The site on methylglyoxal synthase from Eubacteriales posed a mixed chemical problem. Its helices presented hydrocarbon and aromatic side chains among polar and charged ones, so a nanobody had to cover a greasy surface without stranding the groups that need water or a hydrogen-bonding partner. All structures and binding effects here were model predictions, and experiments might show otherwise.

Target sequence: MNIGFITHNDKKALMENFCIAYKGILKKHHLYATGMTAKRIEMATGLTVTKFLPGAMGGDKQFQNEITNGGIDMVIFFHSSSFENKTDGMSLEEITRVCDLYNVPLATNIATAESLVMCLDNGDLIR

Starting nanobody: QVQLAESGGGLVQPGGSLRLSCSASGGSFFAFVMGWYRQAPGKQRELVASIFDVIVIRTNYADSVKGRFTISRDNVEKRVYLEMNNLKPEDTAVYYCNAIDNAGEYWGQGTQVTVSS

A model of the two together, with the target as the first chain:
């Protein structure tokens, strides 16, 4: 399955550790992220991540287009709890709207992300 | 603010054992991730061990320490431990406690571990 990762800057450490904890599952799938998030995941886990442009350079539109085209089966978005920390930020509102419209699973917190990845590994997610 | 303090470092002979402890103070001790990193002179900081504790507890170890090191946490005492057995000169480094909650990432000041005859 195709898994999209989005993270604001203050959540990159959490995303890295999530990917470390679940790399045995994630290695079976195709991973996608914007440039800096992709580099962070690759460095932390050794997994291959397909890179979109940085969010400030149109990576948000690339990501959204892949969702609308059926190219992303699941989105994990660890967003900032502080608006001051929005470097390369993608809009939570826009990603939520697109995922809702195209019925794509979206995790916006770590507990939901863990639940989705475990469901994925059990073969319980239907595309 | 969460503050982390390490203890238990020191000088030990090859084959010896140490137990590192990290105490957390300030704020809540409910962290999604607690872990230990190490940095040897001239090398990048590397993950040694972590506990991911959200719904299902998962531990992760660097390949170089598997079977020798054990991470554990005590939520009542607000501590995380690293039991290090069969220590090797290659384990010589500054060891840092790390914690991640929903608000951010926190680091201790580090404790020196030296494995030398």
């Amino acid at each position: 399955m195709n898994i999209g990762f989005i993270t604001h800057n203050d959540k990159k450490a959490l995303m890295e550790n999530f990917c470390i904890a679940y790399k045995g599952i994630l290695k079976k799938h195709h991973l996608y992220a914007t440039g800096m998030t992709a580099k962070r995941i690759e460095m932390a886990t050794g997994l291959t991540v397909t890179k979109f442009l940085p969010g400030a350079m149109g990576g948000d539109k690339q990501f959204q287009n892949e969702i609308t085209n059926g190219g992303i089966d699941m989105v994990i978005f660890f967003h900032s709890s502080s608006f001051e920390n929005k470097t390369d930020g993608m809009s939570l509102e826009e990603i939520t709207r697109v995922c809702d419209l195209y019925n794509v699973p979206l995790a916006t917190n770590i507990a939901t992300a863990e639940s989705l990845v475990m469901c994925l590994d059990n073969g319980d997610l239907i595309r | 603010q969460v503050q982390l303090a390490e203890s238990g470092g020191g000088l030990v002979q090859p084959g010896g054992s140490l137990r590192l402890s990290c105490s957390a103070s300030g704020g809540s001790f409910f962290a999604f991730v607690m872990g230990w990193y190490r940095q040897a002179p001239g090398k990048q900081r590397e993950l040694v061990a972590s506990i991911f504790d959200v719904i299902v507890i998962r531990t992760n170890y660097a390949d170089s320490v598997k079977g020798r090191f054990t991470i554990s946490r005590d939520n009542v005492e607000k501590r995380v431990y690293l039991e290090m057995n069969n220590l090797k000169p290659e384990d010589t480094a500054v060891y840092y406690c790390n914690a991640i909650d929903n608000a951010g990432e926190y680091w201790g000041q580090g404790t020196q571990v030296t494995v030398s005859s």

Numbering runs sequentially along each chain, rather than by an antibody scheme. Each set of mutations was made on the working design, the best so far, and compared with it.

## Design 1: V56T

The binder's Val56, in CDR2, packed against target Met118 and hydrogen-bonded through its backbone to Glu114. Predicted binding after V56T was sharply reduced, and the mutation was dropped. No reliable bound arrangement emerged. A hydroxyl may have suited the methionine less well than a methyl, but that hardly explained so large a loss.

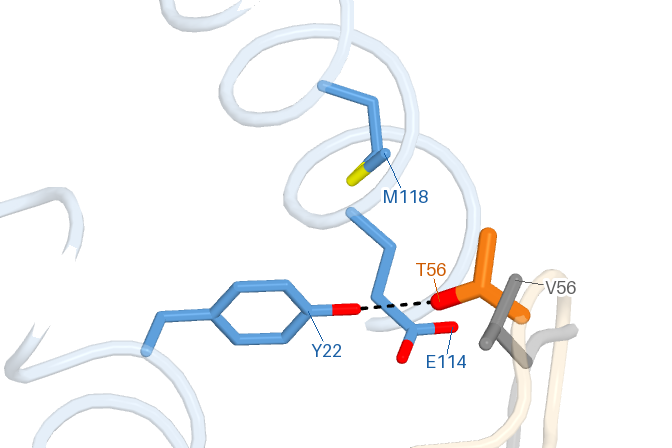
V56T beside target Tyr22, Glu114 and Met118, with the old side chain gray, the new one orange and target residues blue. The close-ups each come from a single predicted structure, whose polar contacts are dashed; a bond that most other predictions lack is treated as absent in the text.

## Design 2: F52M

Phe52 in CDR2 lay against target Phe18, Ala21, Tyr22 and Ile110. With F52M, computed binding stayed about level, and the working design stood. Methionine kept those contacts except Tyr22, while the binder's Asn102 lost its backbone hydrogen bond to target Lys11. A flexible nonpolar chain could apparently stand in for the ring.

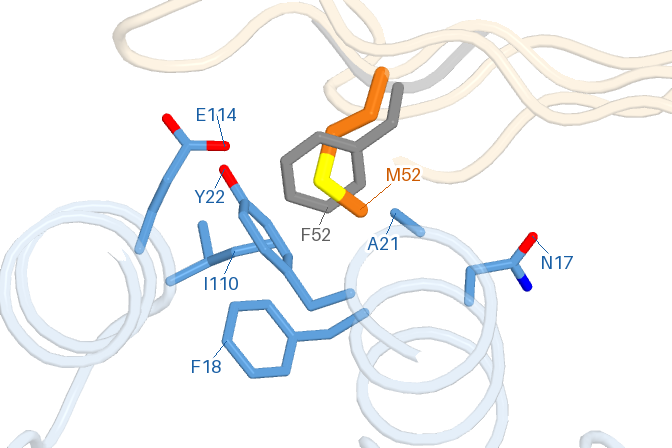
F52M among target Asn17, Phe18, Ala21, Tyr22, Ile110 and Glu114.

## Design 3: I100V

Ile100 in CDR3 touched target Ala13, Leu14 and Asn17. Modelled binding under I100V improved, and this became the working design. Valine stayed on Ala13 and Leu14 but no longer reached Asn17. Perhaps the shorter chain sat more comfortably against the helix while still covering its nonpolar part.

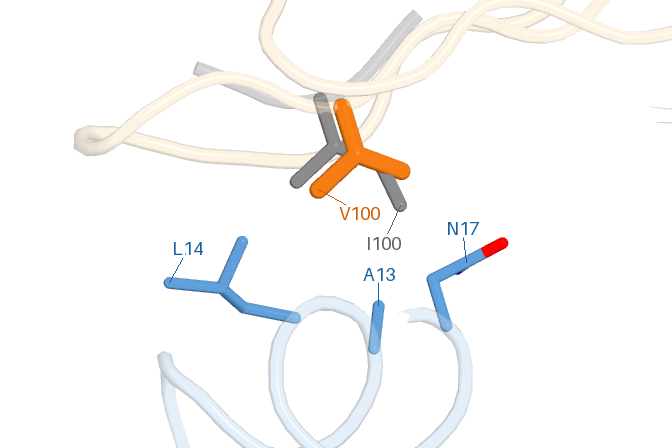
I100V beside target Ala13, Leu14 and Asn17.

## Design 4: F32D/I55G/D101G

Phe32 in CDR1 covered target Leu14 and Ile110, and Asp101 in CDR3 grazed Leu14. Ile55 in CDR2 packed on target Ala111 and Glu114, with a backbone hydrogen bond to the latter. With F32D/I55G/D101G, expected engagement was severely impaired, and the set was discarded. The complex could not be modelled with confidence. A carboxylate facing hydrocarbon and glycines loosening the loops were plausible causes, but could not be separated.

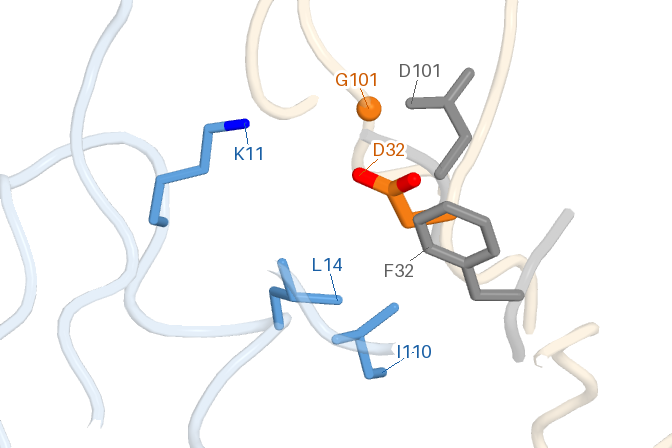
F32D and D101G with target Lys11, Leu14 and Ile110.

## Design 5: V33Q

Val33 in CDR1 rested on target Asn17. Predicted binding after V33Q fell, so valine stayed. Glutamine still touched Asn17 but made no hydrogen bond to it. The neighbouring Phe32 came off target Leu14 and Ile110, and the binder's Asn102 lost a hydrogen bond to target Lys11, suggesting that the longer chain displaced the loops.

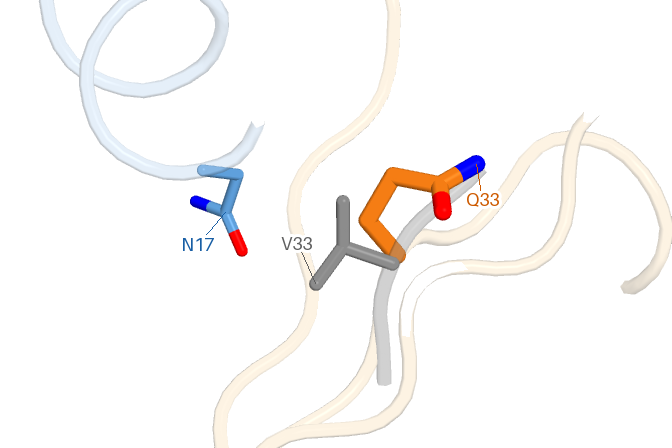
V33Q beside target Asn17.

## Design 6: V54A/R58I/V100T

In CDR2, Val54 packed on target Ile110 and Ala111, while Arg58 lay against Ala21 and Tyr22 and hydrogen-bonded to the Ala21 backbone. The binder's Val100 covered target Ala13 and Leu14. With V54A/R58I/V100T, computed binding dropped steeply, and none was kept. No convincing complex formed. Less packing at 54, a missing hydrogen-bond donor at 58 and a hydroxyl facing hydrocarbon at 100 could each have contributed.

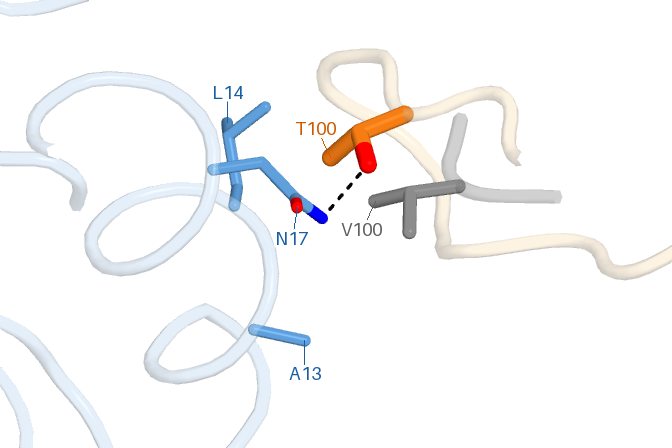
V100T beside target Ala13, Leu14 and Asn17.

## Design 7: F32Y/I55L/N102E

The binder's Phe32 sat on target Leu14 and Ile110, its Ile55 on Ala111 and Glu114, and its Asn102, in CDR3, hydrogen-bonded to Lys11. Modelled binding under F32Y/I55L/N102E improved, and all three entered the working design. Tyr32 and Leu55 reproduced their predecessors' contacts. Glu102 kept the backbone hydrogen bond and formed a salt bridge with target Lys11. That charge pair was the most visible explanation, although it was not tested alone.

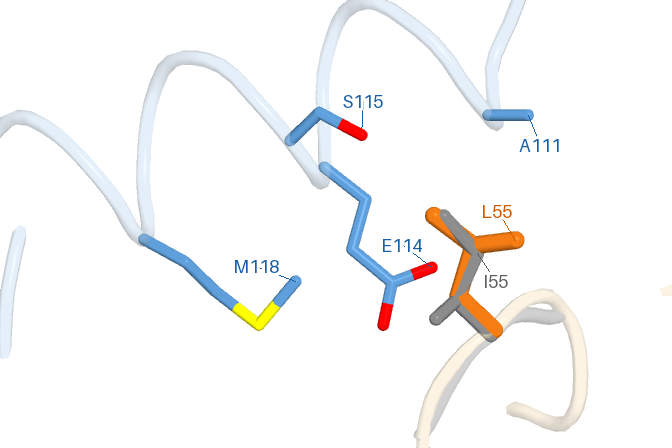
I55L beside target Ala111, Glu114, Ser115 and Met118.

## Design 8: S50F/F52L

Ser50 in CDR2 only brushed target Ile20, whereas Phe52 by now spanned Asn17, Phe18, Ala21, Tyr22 and Ile110. With S50F/F52L, expected engagement was enhanced, and both were carried forward. Phe50 spread over target Asn17, Ile20 and Ala21, while Leu52 touched just Ile110. The ring had in effect moved along the helix, with the smaller leucine perhaps making room.

Elsewhere, the binder's Glu102 gained a hydrogen bond to target Ser81, and its Val54 took over from Leu55 in packing on Glu114. The binder's Val56 lost its backbone bond to Glu114, and Arg58 its packing on target Ala21.

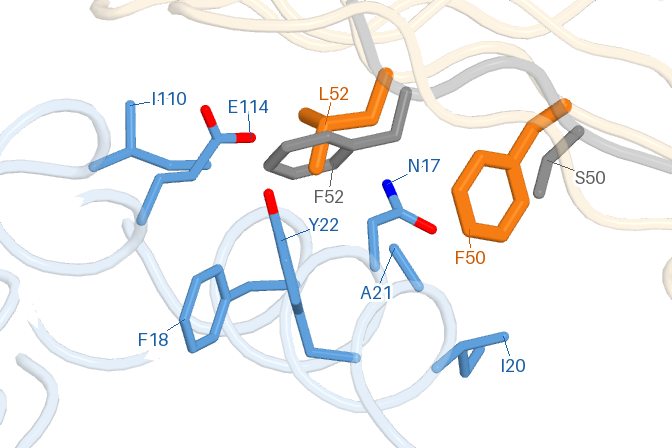
S50F/F52L among target Asn17, Phe18, Ile20, Ala21, Tyr22, Ile110 and Glu114.

## Design 9: V56T

The binder's Val56 now touched only target Met118. Predicted binding after V56T was essentially unchanged, and valine was retained. Threonine also packed on Met118, and the binder's Arg58 settled back onto target Ala21. The earlier penalty therefore depended on the surrounding sequence, possibly because the loop no longer relied on a backbone bond from this position.

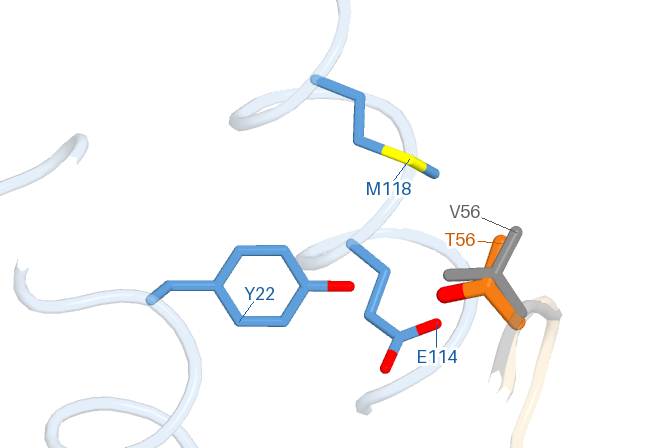
V56T beside target Tyr22, Glu114 and Met118.

## Design 10: F50S

The binder's Phe50 covered target Asn17, Ile20 and Ala21. With F50S, computed binding went down, and phenylalanine stayed. Serine merely skimmed Asn17 and Ile20. The binder's Leu52 picked up target Ala21, but Glu102 lost its hydrogen bond to target Ser81. This reversion isolated the ring's contribution alongside Leu52, which probably came from covering helix surface that serine could not reach.

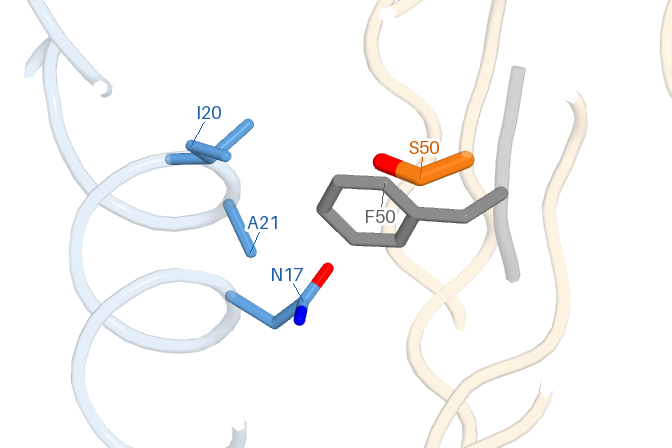
F50S beside target Asn17, Ile20 and Ala21.

## Design 11: V54K/V56T/R58W

The binder's Val54 packed on target Ile110, Ala111 and Glu114, and its Val56 on Met118. Its Arg58 touched target Tyr22 and bonded to the Ala21 backbone. Modelled binding under V54K/V56T/R58W was badly impaired, and the set was rejected. No dependable placement was found. V56T alone had been tolerated here, which pointed to the other mutations or the combination. Lysine may have buried its charge against nonpolar residues despite the nearby glutamate.

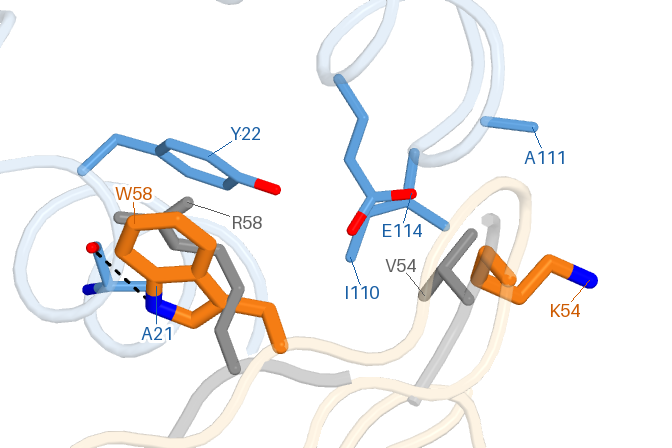
V54K and R58W with target Ala21, Tyr22, Ile110, Ala111 and Glu114.

## Design 12: A31L

Ala31 in CDR1 had no lasting contact with the target. With A31L, expected engagement was enhanced, and leucine joined the working design. It made no lasting contact either, and the only new packing was between the binder's Arg58 and target Ala21. The contacts did not explain the gain, though an effect on loop shape was conceivable.

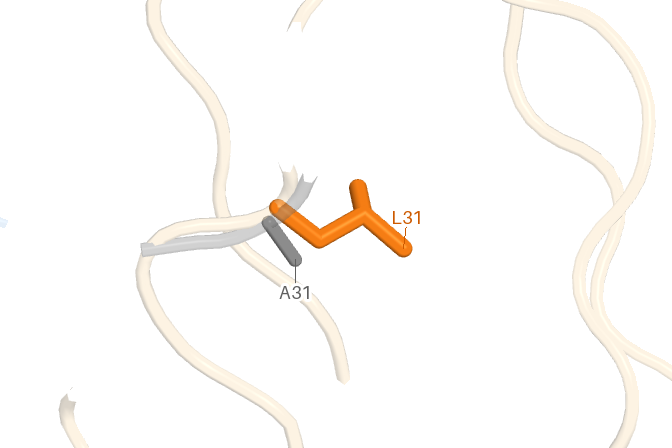
A31L, with no target residue close enough to be drawn.

## Design 13: L55M/E102L/G104H

The binder's Leu55 packed on target Ala111 and bonded through its backbone to Glu114. In CDR3, Glu102 engaged target Lys11 and Ser81, and Gly104 grazed Asp10. Predicted binding after L55M/E102L/G104H was greatly reduced, and none was adopted.

Met55 kept the old contacts and added target Ser115, while His104 found no steady partner. Leu102 retained only the backbone bond to Lys11, giving up the salt bridge and Ser81. The binder's Tyr32 came off target Leu14 and Ile110, and Leu52 exchanged Ile110 for Ala21. The lost charge pair and nonpolar cover probably outweighed a restored backbone bond from the binder's Val56 to target Glu114, but no single mutation could be blamed.

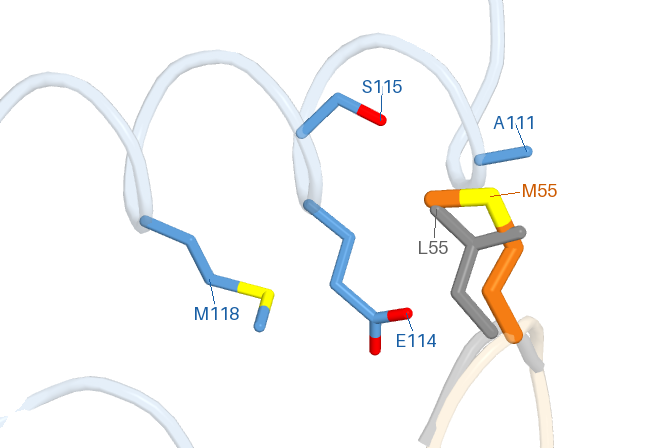
L55M beside target Ala111, Glu114, Ser115 and Met118.

## Design 14: V100H

The binder's Val100 now rested on target Leu14 alone. With V100H, computed binding declined, so valine remained. Histidine reached both Ala13 and Leu14, but the binder's Glu105 lost target Ala13 and its Leu52 lost Ile110. As with isoleucine, a wider reach came with a poorer prediction, suggesting limited room here.

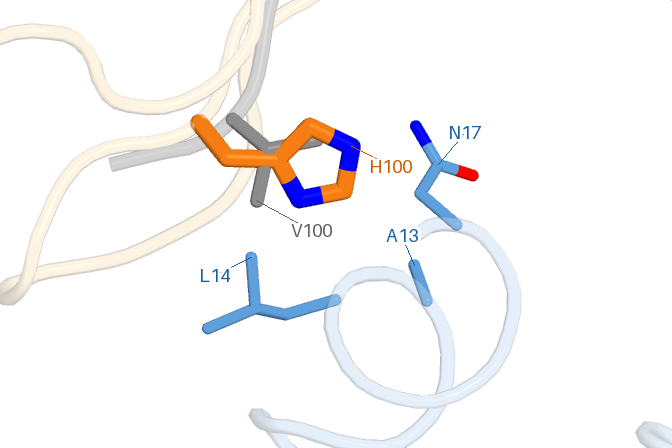
V100H beside target Ala13, Leu14 and Asn17.

## Design 15: V54N/L55Y

The binder's Val54 and Leu55 together covered target Ile110, Ala111 and Glu114. Modelled binding under V54N/L55Y was strongly impaired, and the pair was dropped. Asn54 touched and hydrogen-bonded to Glu114 but left Ile110 and Ala111. Tyr55 kept only the backbone bond to Glu114, and the binder's Glu102 lost its backbone bond to target Lys11. The new hydrogen bond seemed poor compensation for uncovering nonpolar surface.

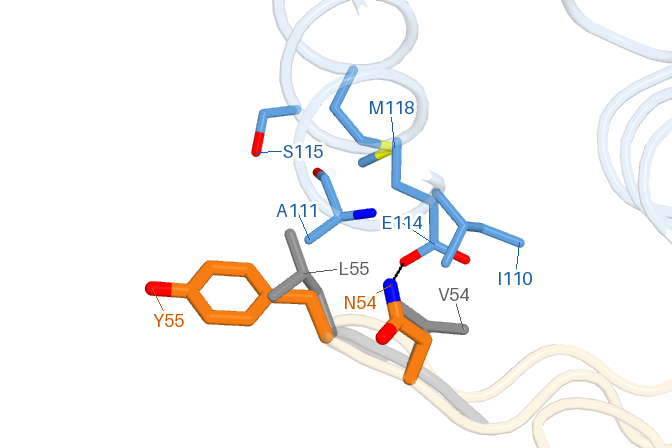
V54N/L55Y with target Ile110, Ala111, Glu114, Ser115 and Met118.

## Design 16: R58W

The binder's Arg58 lay on target Ala21 and Tyr22 and bonded to the Ala21 backbone. With R58W, expected engagement was roughly preserved, and arginine was kept. Tryptophan packed on the same residues and hydrogen-bonded to Tyr22 instead, while the binder's Val56 regained its backbone bond to target Glu114. Both side chains offer a flat face and a donor, which may explain the even exchange. This also made V54K the likeliest, though unproven, cause of the loss in design 11.

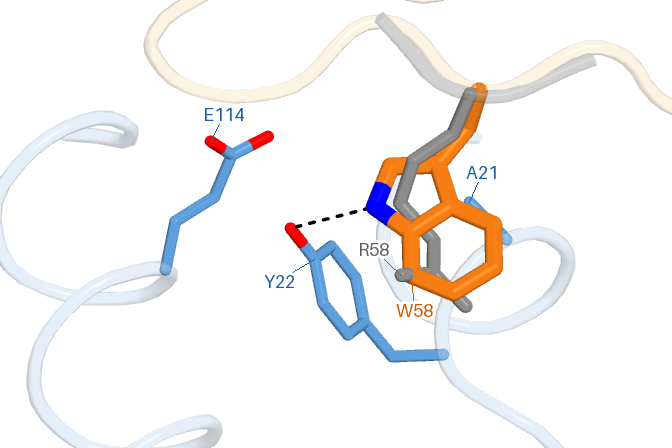
R58W beside target Ala21, Tyr22 and Glu114.

## The final design and what the target wanted

The best design overall was design 12, carrying A31L/F32Y/S50F/F52L/I55L/I100V/N102E. It was predicted to bind far better than the start, with a confidently modelled interface.

Final nanobody: QVQLAESGGGLVQPGGSLRLSCSASGGSFFLYVMGWYRQAPGKQRELVAFILDVLVIRTNYADSVKGRFTISRDNVEKRVYLEMNNLKPEDTAVYYCNAVDEAGEYWGQGTQVTVSS

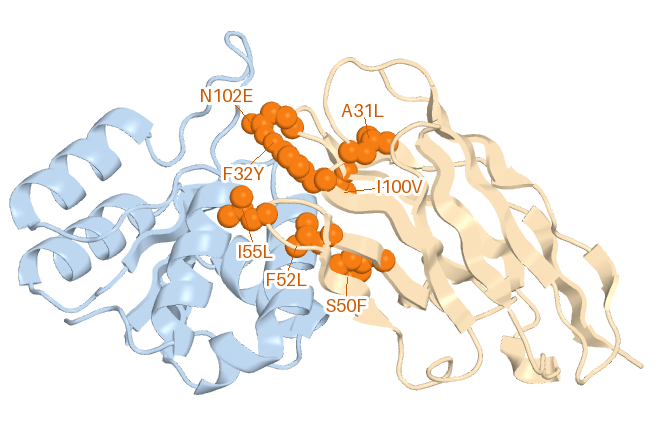
The whole final complex, with the target pale blue, the binder pale orange and side chains that differ from the start as orange spheres.

The predictions favored nonpolar cover fitted closely to the helices. The best binder placed an aromatic ring at 50 over target Asn17, Ile20 and Ala21, leucine at 52 on Ile110, and another ring at 32 across Leu14 and Ile110. Compact valines suited binder positions 33 and 100, facing target Asn17 and Leu14. Aliphatic residues at 54 and 55 covered target Ile110 and Ala111, with the backbone at 55 bonded to Glu114.

Among polar contacts, the favored designs had glutamate at 102, paired with target Lys11 and Ser81, and position 58 accepted arginine or tryptophan against Ala21 and Tyr22. Leucine at 31 helped without any steady contact.

The predictions argued against larger polar residues at 33 or 100 and against shrinking the ring at 50 to serine. Threonine at 56 was tolerated in only one setting. Every design that replaced Val54, put a charge at 32 or made 102 nonpolar also fared much worse, although those changes always came with others.